The binder covers a mostly helical surface of a winged helix-turn-helix transcriptional regulator from Alphaproteobacteria, where aromatic and small aliphatic side chains form a hydrophobic patch bordered by arginines. The structures and binding outcomes described here all come from computation, not measurement.

The target sequence is: MGHGFDEPTSIKRNISTKMTVMARQLRKQFDNDLESFGVTRSQWTAIAVVARRPGATQRIIAETLDMSEAAAGRLIDKLCAEGLLERQAKADDKRAWCVSLTPAARPILDKVGKVAARLEEHTFRGFEEAELNQLSELLDRLYANINCGSEEAEPQKKRA

The starting design, a 63-residue minibinder, is: PFLDWSALSPEDRFFVIIYTYRSGAAADRRAAGEEEVDEEEVAFLARMARFAPESFREILARQ

This is the structural model for those sequences.
Amino acid sequence: MGHGFDEPTSIKRNISTKMTVMARQLRKQFDNDLESFGVTRSQWTAIAVVARRPGATQRIIAETLDMSEAAAGRLIDKLCAEGLLERQAKADDKRAWCVSLTPAARPILDKVGKVAARLEEHTFRGFEEAELNQLSELLDRLYANINCGSEEAEPQKKRA
Amino acid sequence: PFLDWSALSPEDRFFVIIYTYRSGAAADRRAAGEEEVDEEEVAFLARMARFAPESFREILARQ
């Protein structure tokens, strides 16, 4: 299957391996940091959905996510019990319940941003801005090669 | 081109961060030999991708 394992690792293979390992390490560290604040995986997921659809009804949330109303109801019940979501009746519709974030969810949203910022600050410690810009550009080129196939991979003619 | 973060609202940025780390972490746990019960979580996260900001959905769809 694989060839070249008997030879020293090329710089391309070394880079590819580094990217794969680092991505896993960053995800693990992010999860560990979030767990220290006591927010569960299901909580993060539900908060992200409701934040994008404030005031949506439980039925709309279930339909949007292609899940049963019973399953959506249980998820929303759990988050309401934890004080992160609330249900409110619509003013002109006694049977419709809107779901929204409570103020208690805001510190949790802020914590996600702070965790990400701390990880970034540590990860990129000692890098100059010019180095970060160059790295970003190189990664954009790699991304394009991976996602656009081999078509039109022309050399860049840049004035920088 | 990858994401233009400056064009995303704070809510969009929150979604992208959580989805990116959560979906990868779920796959990592499955690869590490955790029980197949996680199949429903993985499927649920995949359906969540439809709820993502448009520019991020385009990135996810290229895979």
């Amino acid at each position: 299957m694989g060839h070249g394992f008997d030879e020293p690792t090329s710089i391309k293979r070394n880079i590819s391996t580094k990217m794969t390992v680092m991505a896993r390490q960053l995800r693990k560290q992010f999860d560990n940091d979030l767990e220290s604040f006591g927010v569960t995986r299901s909580q993060w997921t539900a908060i992200a959905v409701v934040a994008r659809r404030p005031g949506a009804t439980q039925r709309i949330i279930a339909e949007t996510l292609d899940m049963s109303e019973a399953a959506a109801g249980r998820l929303i019940d759990k988050l309401c019990a934890e004080g992160l979501l609330e249900r409110q009746a619509k003013a002109d519709d006694k049977r419709a319940w809107c779901v929204s974030l409570t103020p208690a969810a805001r510190p949790i949203l802020d914590k996600v941003g702070k965790v990400a910022a701390r990880l970034e600050e540590h990860t990129f410690r000692g890098f100059e801005e010019a180095e970060l810009n160059q790295l970003s550009e190189l990664l954009d080129r790699l991304y394009a090669n991976i996602n656009c196939g081999s078509e039109e991979a022309e050399p860049q003619k840049k004035r920088a | 081109p990858f994401l233009d973060w400056s064009a995303l609202s704070p809510e969009d940025r929150f979604f992208v961060i959580i989805y990116t780390y959560r979906s990868g972490a779920a796959a990592d746990r499955r690869a590490a030999g955790e029980e197949e019960v996680d199949e429903e979580e993985v499927a649920f996260l995949a359906r969540m991708a439809r709820f993502a900001p448009e520019s991020f959905r385009e990135i996810l769809a290229r895979q």

The binder's first helix lays Phe14, Ile17, Ile18 and Tyr21 across the region around target Phe30 and Trp44. Its second helix brings Phe44, Met48 and Phe51 against the region around target Thr45 and Val49. Each variant is built on the incumbent, the best design so far, and compared with it.

## Variant 1

With p.Thr20Ile/p.Tyr21Leu/p.Ala25Leu/p.Phe51Ala, the modelled interaction gets weaker. In the starting design, binder Tyr21 rests on target Leu26, Arg27 and Phe30, and binder Phe51 on target Val49, Arg53 and Thr64. Removing both rings probably costs packing, but the variant cannot be placed reliably, so its new contacts are unknown.

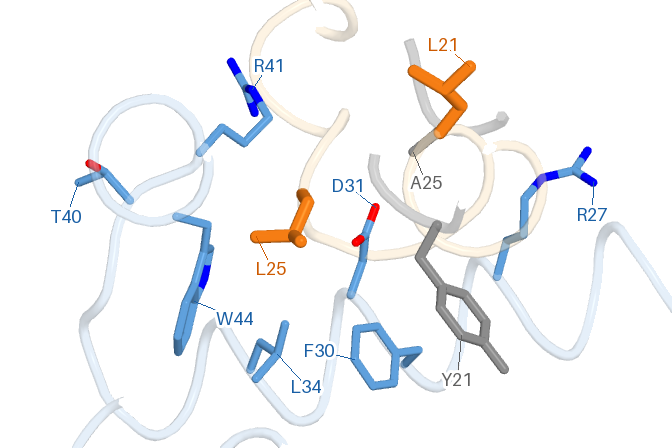
Binder p.Tyr21Leu/p.Ala25Leu is laid onto the incumbent's pose, with old side chains gray, new ones orange, and target residues including Arg27, Phe30 and Trp44 blue. Each close-up shows one of several predicted models, with close polar atoms joined by dashes; the text goes by what most predictions agree on, which may be fewer bonds.

## Variant 2

The set p.Asp28Leu/p.Glu41Arg/p.Phe51Asp/p.Arg62Val is computed to be unfavorable. It removes the acids that pair binder Asp28 with target Arg27 and binder Glu41 with target Arg41, and puts a carboxylate where binder Phe51 packs. No dependable pose emerges to separate these possible costs.

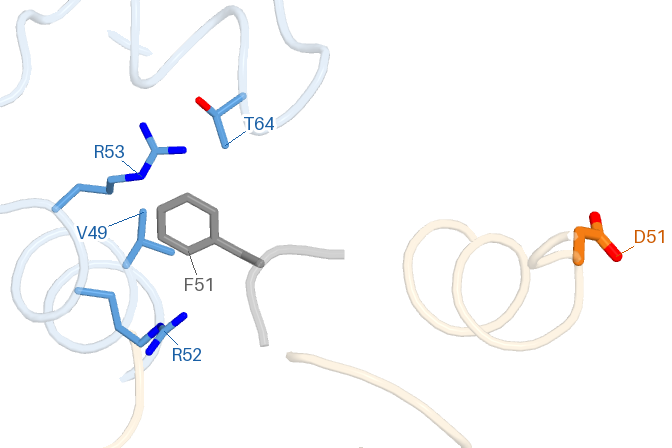
Binder p.Phe51Asp is overlaid on the incumbent's pose beside target Val49, Arg52, Arg53 and Thr64.

## Variant 3

The pair p.Phe15Leu/p.Glu41Asp weakens the modelled interaction. Binder Phe15 lies against target Ala48 and Arg52, while binder Glu41 reaches target Arg41. Both replacements are smaller and might fall short of these partners, though the new geometry is uncertain.

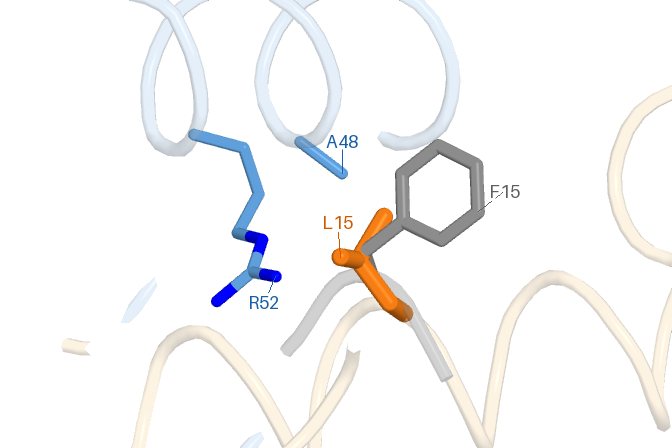
Binder p.Phe15Leu is shown with target Ala48 and Arg52.

## Variant 4

After p.Ala25Gln/p.Met48Ile, the modelled interaction is weaker. Binder Ala25 only grazes target Arg27 and Asp31, whereas binder Met48 sits on target Thr45. Branched isoleucine may fit there less well than flexible methionine, but there is no trustworthy pose to check.

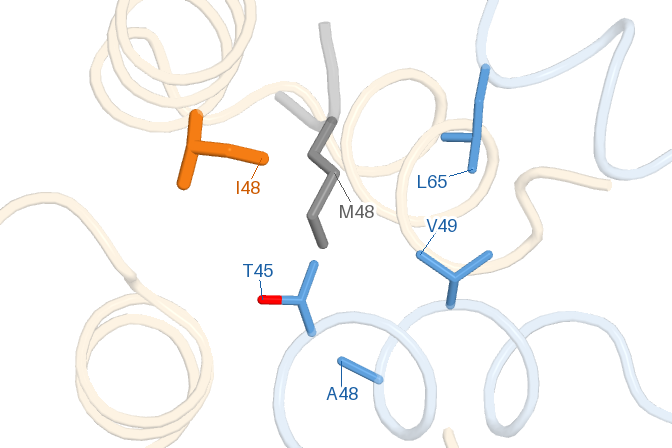
Binder p.Met48Ile is superimposed on the incumbent's pose near target Thr45, Ala48, Val49 and Leu65.

## Variant 5

Together, p.Gly24Tyr/p.Arg29Asp/p.Arg47Met/p.Pro53Ile are computed to be unfavorable. Binder Arg47 and Pro53 contact target Asp66 and Arg52, respectively, and binder Gly24 lies close to target Arg27. The variant's placement is unresolved; a ring replacing glycine could crowd the interface, and losing proline could loosen the loop.

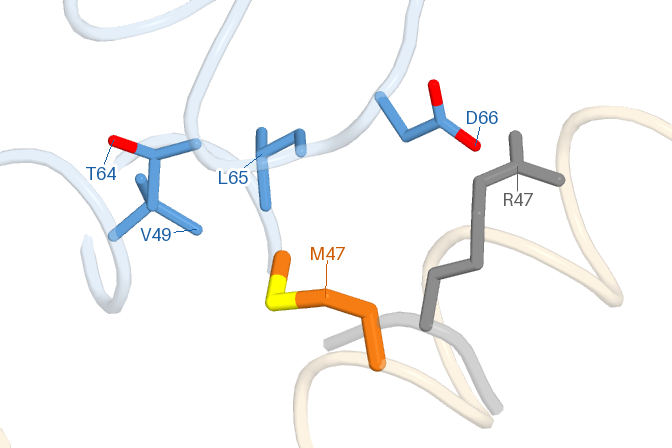
Binder p.Arg47Met is laid onto the incumbent's pose near target Thr64, Leu65 and Asp66.

## Variant 6

Introducing p.Arg29Trp/p.Ala52Asp makes the modelled interaction weaker. Binder Arg29 sits near the like charge of target Arg41, and binder Ala52 brushes target Arg52, so both changes look electrostatically reasonable. The old contacts do not explain the result, and the new ones cannot be assigned.

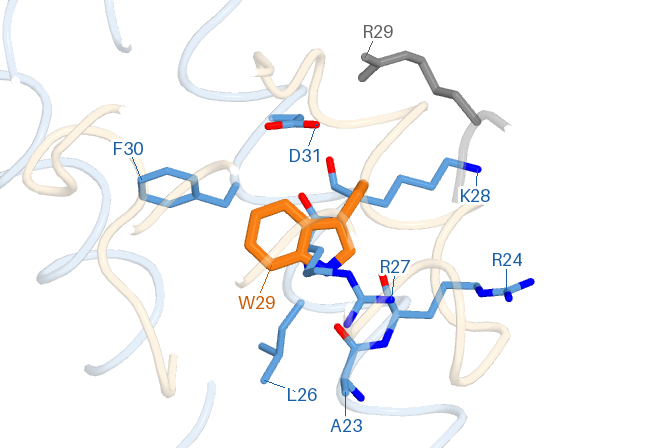
Binder p.Arg29Trp is overlaid on the incumbent's pose with target Arg24, Arg27, Phe30 and Asp31.

## Variant 7

The combination p.Ile17Val/p.Gly24Gln/p.Arg29Gln/p.Leu45Arg is computed to be unfavorable. Valine trims binder Ile17, which meets target Phe30. Binder Leu45 has no steady target partner, so arginine there might instead disturb the binder's own fold. Without a settled pose, both ideas remain conjecture.

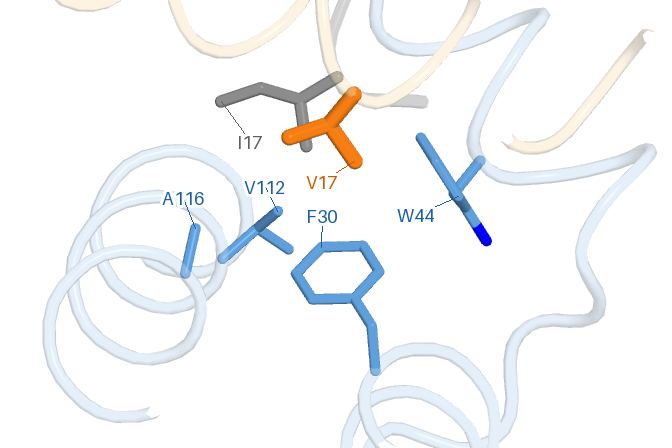
Binder p.Ile17Val appears with target Phe30, Trp44, Val112 and Ala116.

## Variant 8

With p.Glu11Tyr/p.Ile17Tyr/p.Ile18Val/p.Leu45Lys, the modelled interaction loses strength. Binder Ile17 contacts target Phe30, and binder Ile18 contacts target Trp44 and Val112. Enlarging one while shrinking the other may spoil their fit, although the prediction leaves the new arrangement unclear.

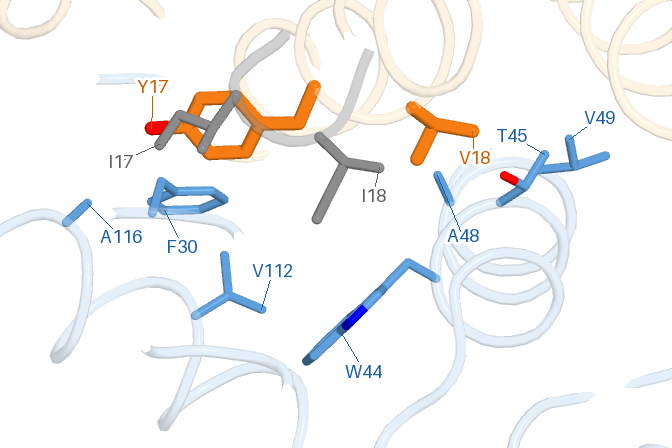
Binder p.Ile17Tyr/p.Ile18Val is superimposed on the incumbent's pose near target Phe30, Trp44 and Val112.

## Variant 9

For p.Tyr21Phe/p.Arg47Leu, the computed effect is unfavorable. Binder Tyr21 loses its hydroxyl near target Arg27 and Phe30, and binder Arg47 loses its positive charge beside target Asp66. These polar groups may suit their partly charged surroundings, but no reliable complex is available to confirm it.

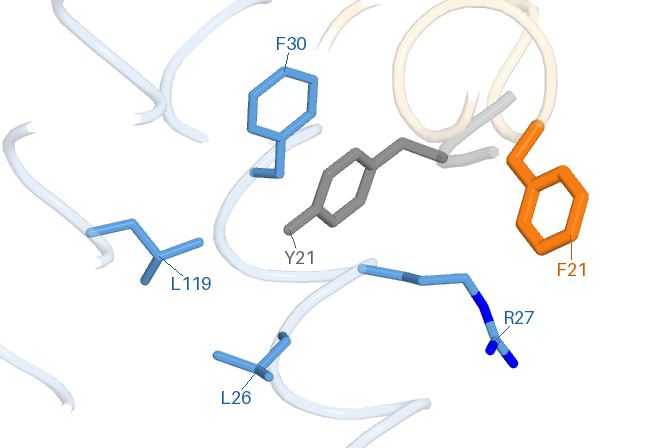
Binder p.Tyr21Phe is laid onto the incumbent's pose beside target Leu26, Arg27 and Phe30.

## Variant 10

The substitutions p.Phe14Trp/p.Ile18Phe/p.Arg29Glu/p.Phe51Trp give a weaker modelled interaction. Binder Phe14 already nestles among target Trp44, Ile47, Ala48, Leu109 and Val112, and binder Ile18 and Phe51 are also packed. Enlarging them all plausibly overfills the interface, and the binder finds no convincing position.

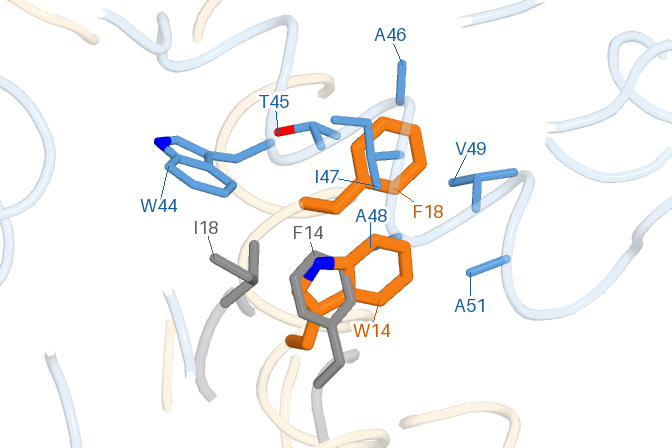
Binder p.Phe14Trp/p.Ile18Phe is overlaid on the incumbent's pose with target Trp44, Ile47 and Ala48.

## Variant 11

With p.Arg22Leu/p.Ala25Glu/p.Ala46Arg/p.Met48Phe, the modelled interaction gets much stronger, and all four substitutions pass into the new incumbent. Binder Arg22 holds a like charge against target Arg41; leucine removes that repulsion, keeps the packing and adds a backbone hydrogen bond. Binder Glu25, replacing a scarcely engaged alanine, forms a salt bridge with the same arginine.

Where binder Met48 packs only against target Thr45, the phenylalanine also covers target Ala48, Val49 and Thr64, small side chains that plausibly leave room for a flat ring. Binder Arg46, like the alanine before it, has no steady target contact.

Elsewhere, binder Tyr21 trades target Arg27 for Asp31, Leu34 and Trp44, while binder Ile18 and Phe44 lose target Val112 and Leu65, respectively. Better charge matching and broader packing probably both help, but no substitution can be credited alone.

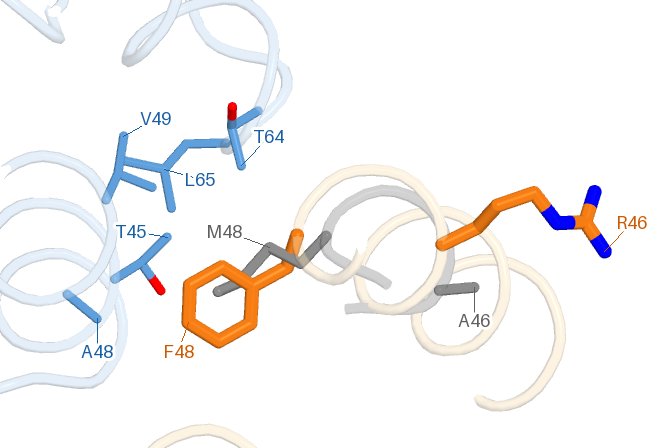
Binder p.Met48Phe/p.Ala46Arg is shown with target Thr45, Ala48, Val49 and Thr64.

## Variant 12

Against this incumbent, p.Phe15Tyr/p.Leu22Met/p.Asp28Glu/p.Ala49Thr is computed to be strongly unfavorable. The changes are chemically mild, but they affect binder Phe15 on target Ala48 and Arg52, binder Leu22 on target Arg41, and binder Asp28's salt bridge to target Arg27. The pose becomes uncertain, and the contacts do not explain so large a loss.

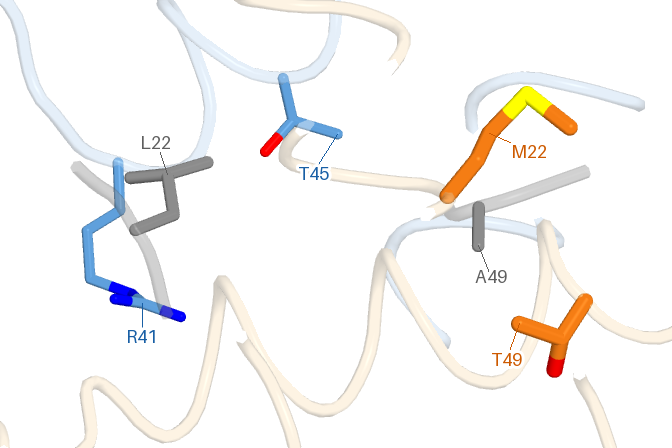
Binder p.Leu22Met/p.Ala49Thr is superimposed on the incumbent's pose with target Arg41 and Thr45.

## Variant 13

The pair p.Phe14Ile/p.Asp28Gly leaves the modelled interaction far weaker. Isoleucine probably cannot fill the space binder Phe14 occupies between target Trp44, Leu109 and Val112. Glycine removes the acid facing target Arg27 and tends to destabilize helices. Either could explain why no clear docking geometry remains.

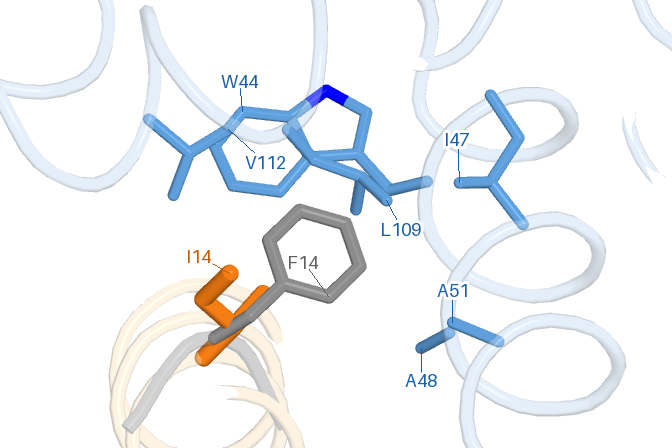
Binder p.Phe14Ile appears among target Trp44, Ile47, Leu109 and Val112.

## Variant 14

For p.Pro10Trp/p.Glu41Trp/p.Phe51Glu/p.Pro53Glu, the computed result is highly unfavorable. Binder Phe51 rests on target Val49, Arg53 and Ile60, and binder Pro53 on target Arg52. The new contacts are undetermined, but nearby arginines may not compensate for putting glutamates where nonpolar rings pack.

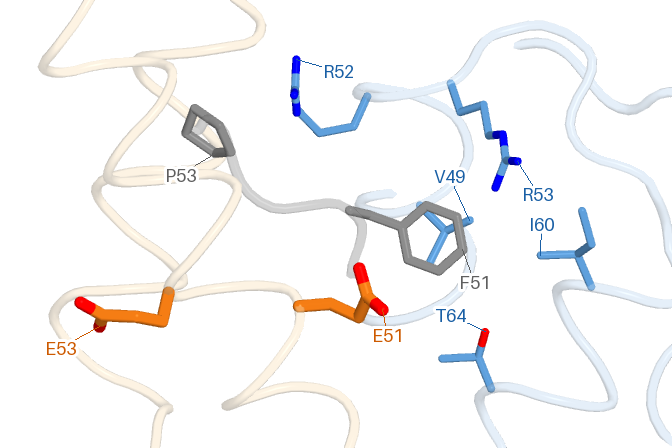
Binder p.Phe51Glu/p.Pro53Glu is laid onto the incumbent's pose near target Val49, Arg52, Arg53 and Ile60.

## Variant 15

Under p.Phe14Ile/p.Gly24Tyr/p.Phe48Tyr/p.Ala52Asp, the modelled interaction weakens sharply. Binder Phe14 again loses its ring, and binder Phe48 gains a hydroxyl that may be hard to bury against target Ala48 and Val49. Placement is unreliable, and although isoleucine at binder position 14 accompanies another large loss, it is not isolated here either.

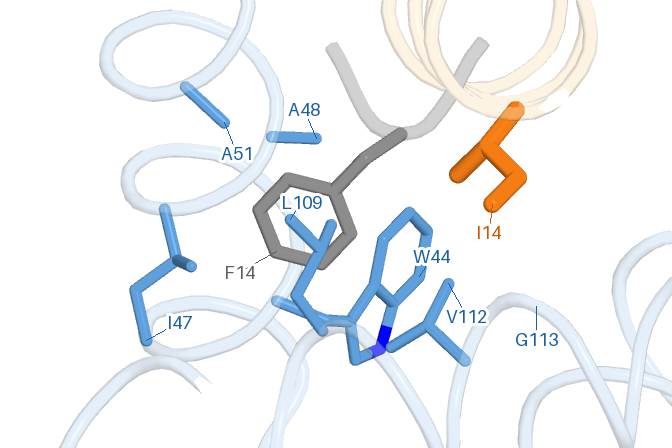
Binder p.Phe14Ile is shown with target Trp44, Ala48, Ala51 and Val112.

## Variant 16

The set p.Ala31Trp/p.Phe48Thr/p.Arg50Asn/p.Pro53Gln is computed to be very unfavorable. Binder Ala31 and Arg50 make no lasting target contact, which turns suspicion toward the other changes. Threonine is probably too small to span target Thr45, Ala48, Val49 and Thr64, and glutamine replaces the proline against target Arg52. No credible pose tests this reading.

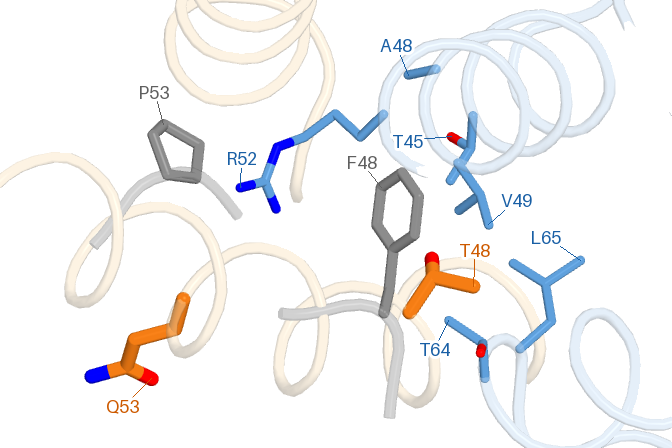
Binder p.Phe48Thr/p.Pro53Gln appears with target Thr45, Val49, Arg52 and Thr64.

## Variant 17

With p.Ile18Tyr/p.Ala27Asp, the modelled interaction gets much weaker. Binder Ile18 fits against target Trp44 and Ala48, whereas binder Ala27 merely skims target Arg27. Crowding by the tyrosine seems the likelier cause, though the complex is too uncertain to show it.

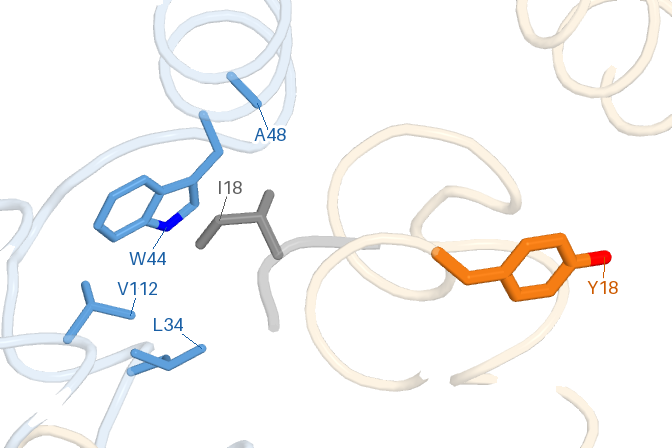
Binder p.Ile18Tyr is overlaid on the incumbent's pose among target Leu34, Trp44, Ala48 and Val112.

## Variant 18

The pair p.Val37Thr/p.Glu41Asp is computed to be favorable, and both substitutions are carried forward. Binder position 37 has no steady target contact before or after, and the shorter binder Asp41 gives up the salt bridge to target Arg41. These contacts do not explain the gain. The same aspartate accompanies a loss in variant 3, so the partner substitution or the background apparently matters.

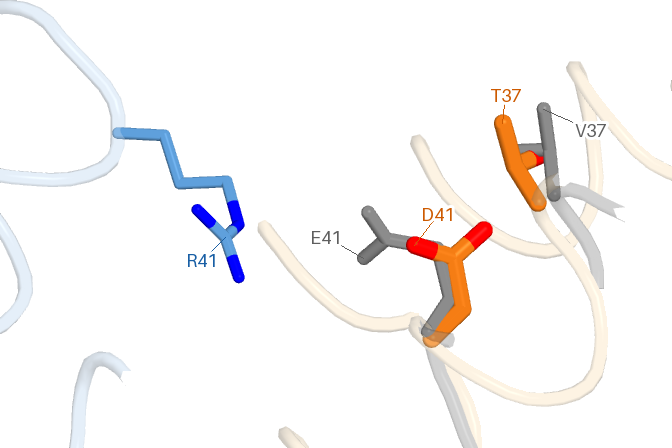
Binder p.Glu41Asp/p.Val37Thr is shown with target Arg41.

## Variant 19

Adding p.Ile17Tyr/p.Leu22Ala/p.Phe44Lys/p.Ala52Tyr greatly weakens the modelled interaction. Binder Leu22 and Phe44 both lean on target Arg41; alanine offers less surface, and lysine brings a like charge. Tyrosines may also crowd binder Ile17's site on target Phe30 and Val112, or disturb binder Ala52's backbone hydrogen bond to target Arg52. No firm pose distinguishes these possibilities.

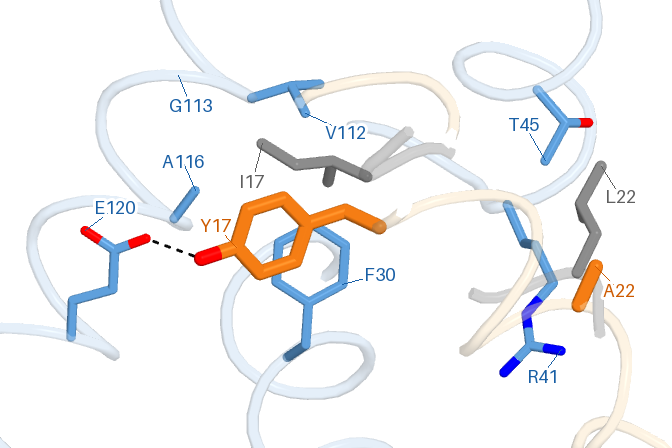
Binder p.Ile17Tyr/p.Leu22Ala appears with target Phe30, Arg41, Thr45 and Val112.

## What the target wants

The best design is variant 18, whose modelled interaction is much stronger than the starting design's and whose interface is confidently predicted. It carries p.Arg22Leu/p.Ala25Glu/p.Val37Thr/p.Glu41Asp/p.Ala46Arg/p.Met48Phe.

Its sequence is: PFLDWSALSPEDRFFVIIYTYLSGEAADRRAAGEEETDEEDVAFLRRFARFAPESFREILARQ

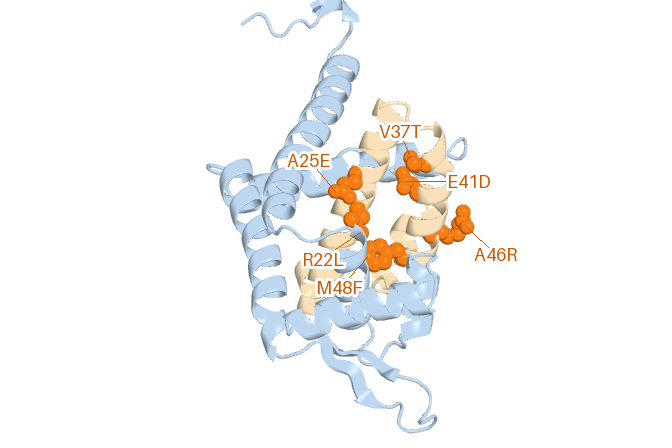
The final complex shows the target in pale blue and the binder in pale orange, with side chains that differ from the start as orange spheres.

The predictions favor a closely fitted hydrophobic core. On the binder's first helix, that means aromatic Phe14, Phe15 and Tyr21 with aliphatic Ile17 and Ile18, covering target Phe30, Trp44, Ala48 and Val112. On the second, binder Phe44, Phe48 and Phe51 spread their rings over target Thr45, Val49, Ile60 and Thr64.

At the rim, the favored design pairs the binder acids Glu11, Asp12 and Asp28 with target Arg106, Arg52 and Arg27, respectively. Binder Phe51 and Ala52 add backbone hydrogen bonds to target Arg52. Target Arg41 appears to suit nonpolar packing from binder Leu22 and Phe44, with salt bridges dispensable: even binder Glu25 ends up without its bridge, near target Glu35.

Because every variant combines substitutions, these preferences are inferences. Within that limit, the predictions argue against removing the rings at binder positions 14, 48 and 51, putting bulky aromatics at 17 and 18, or placing positive charge at 22 and 44.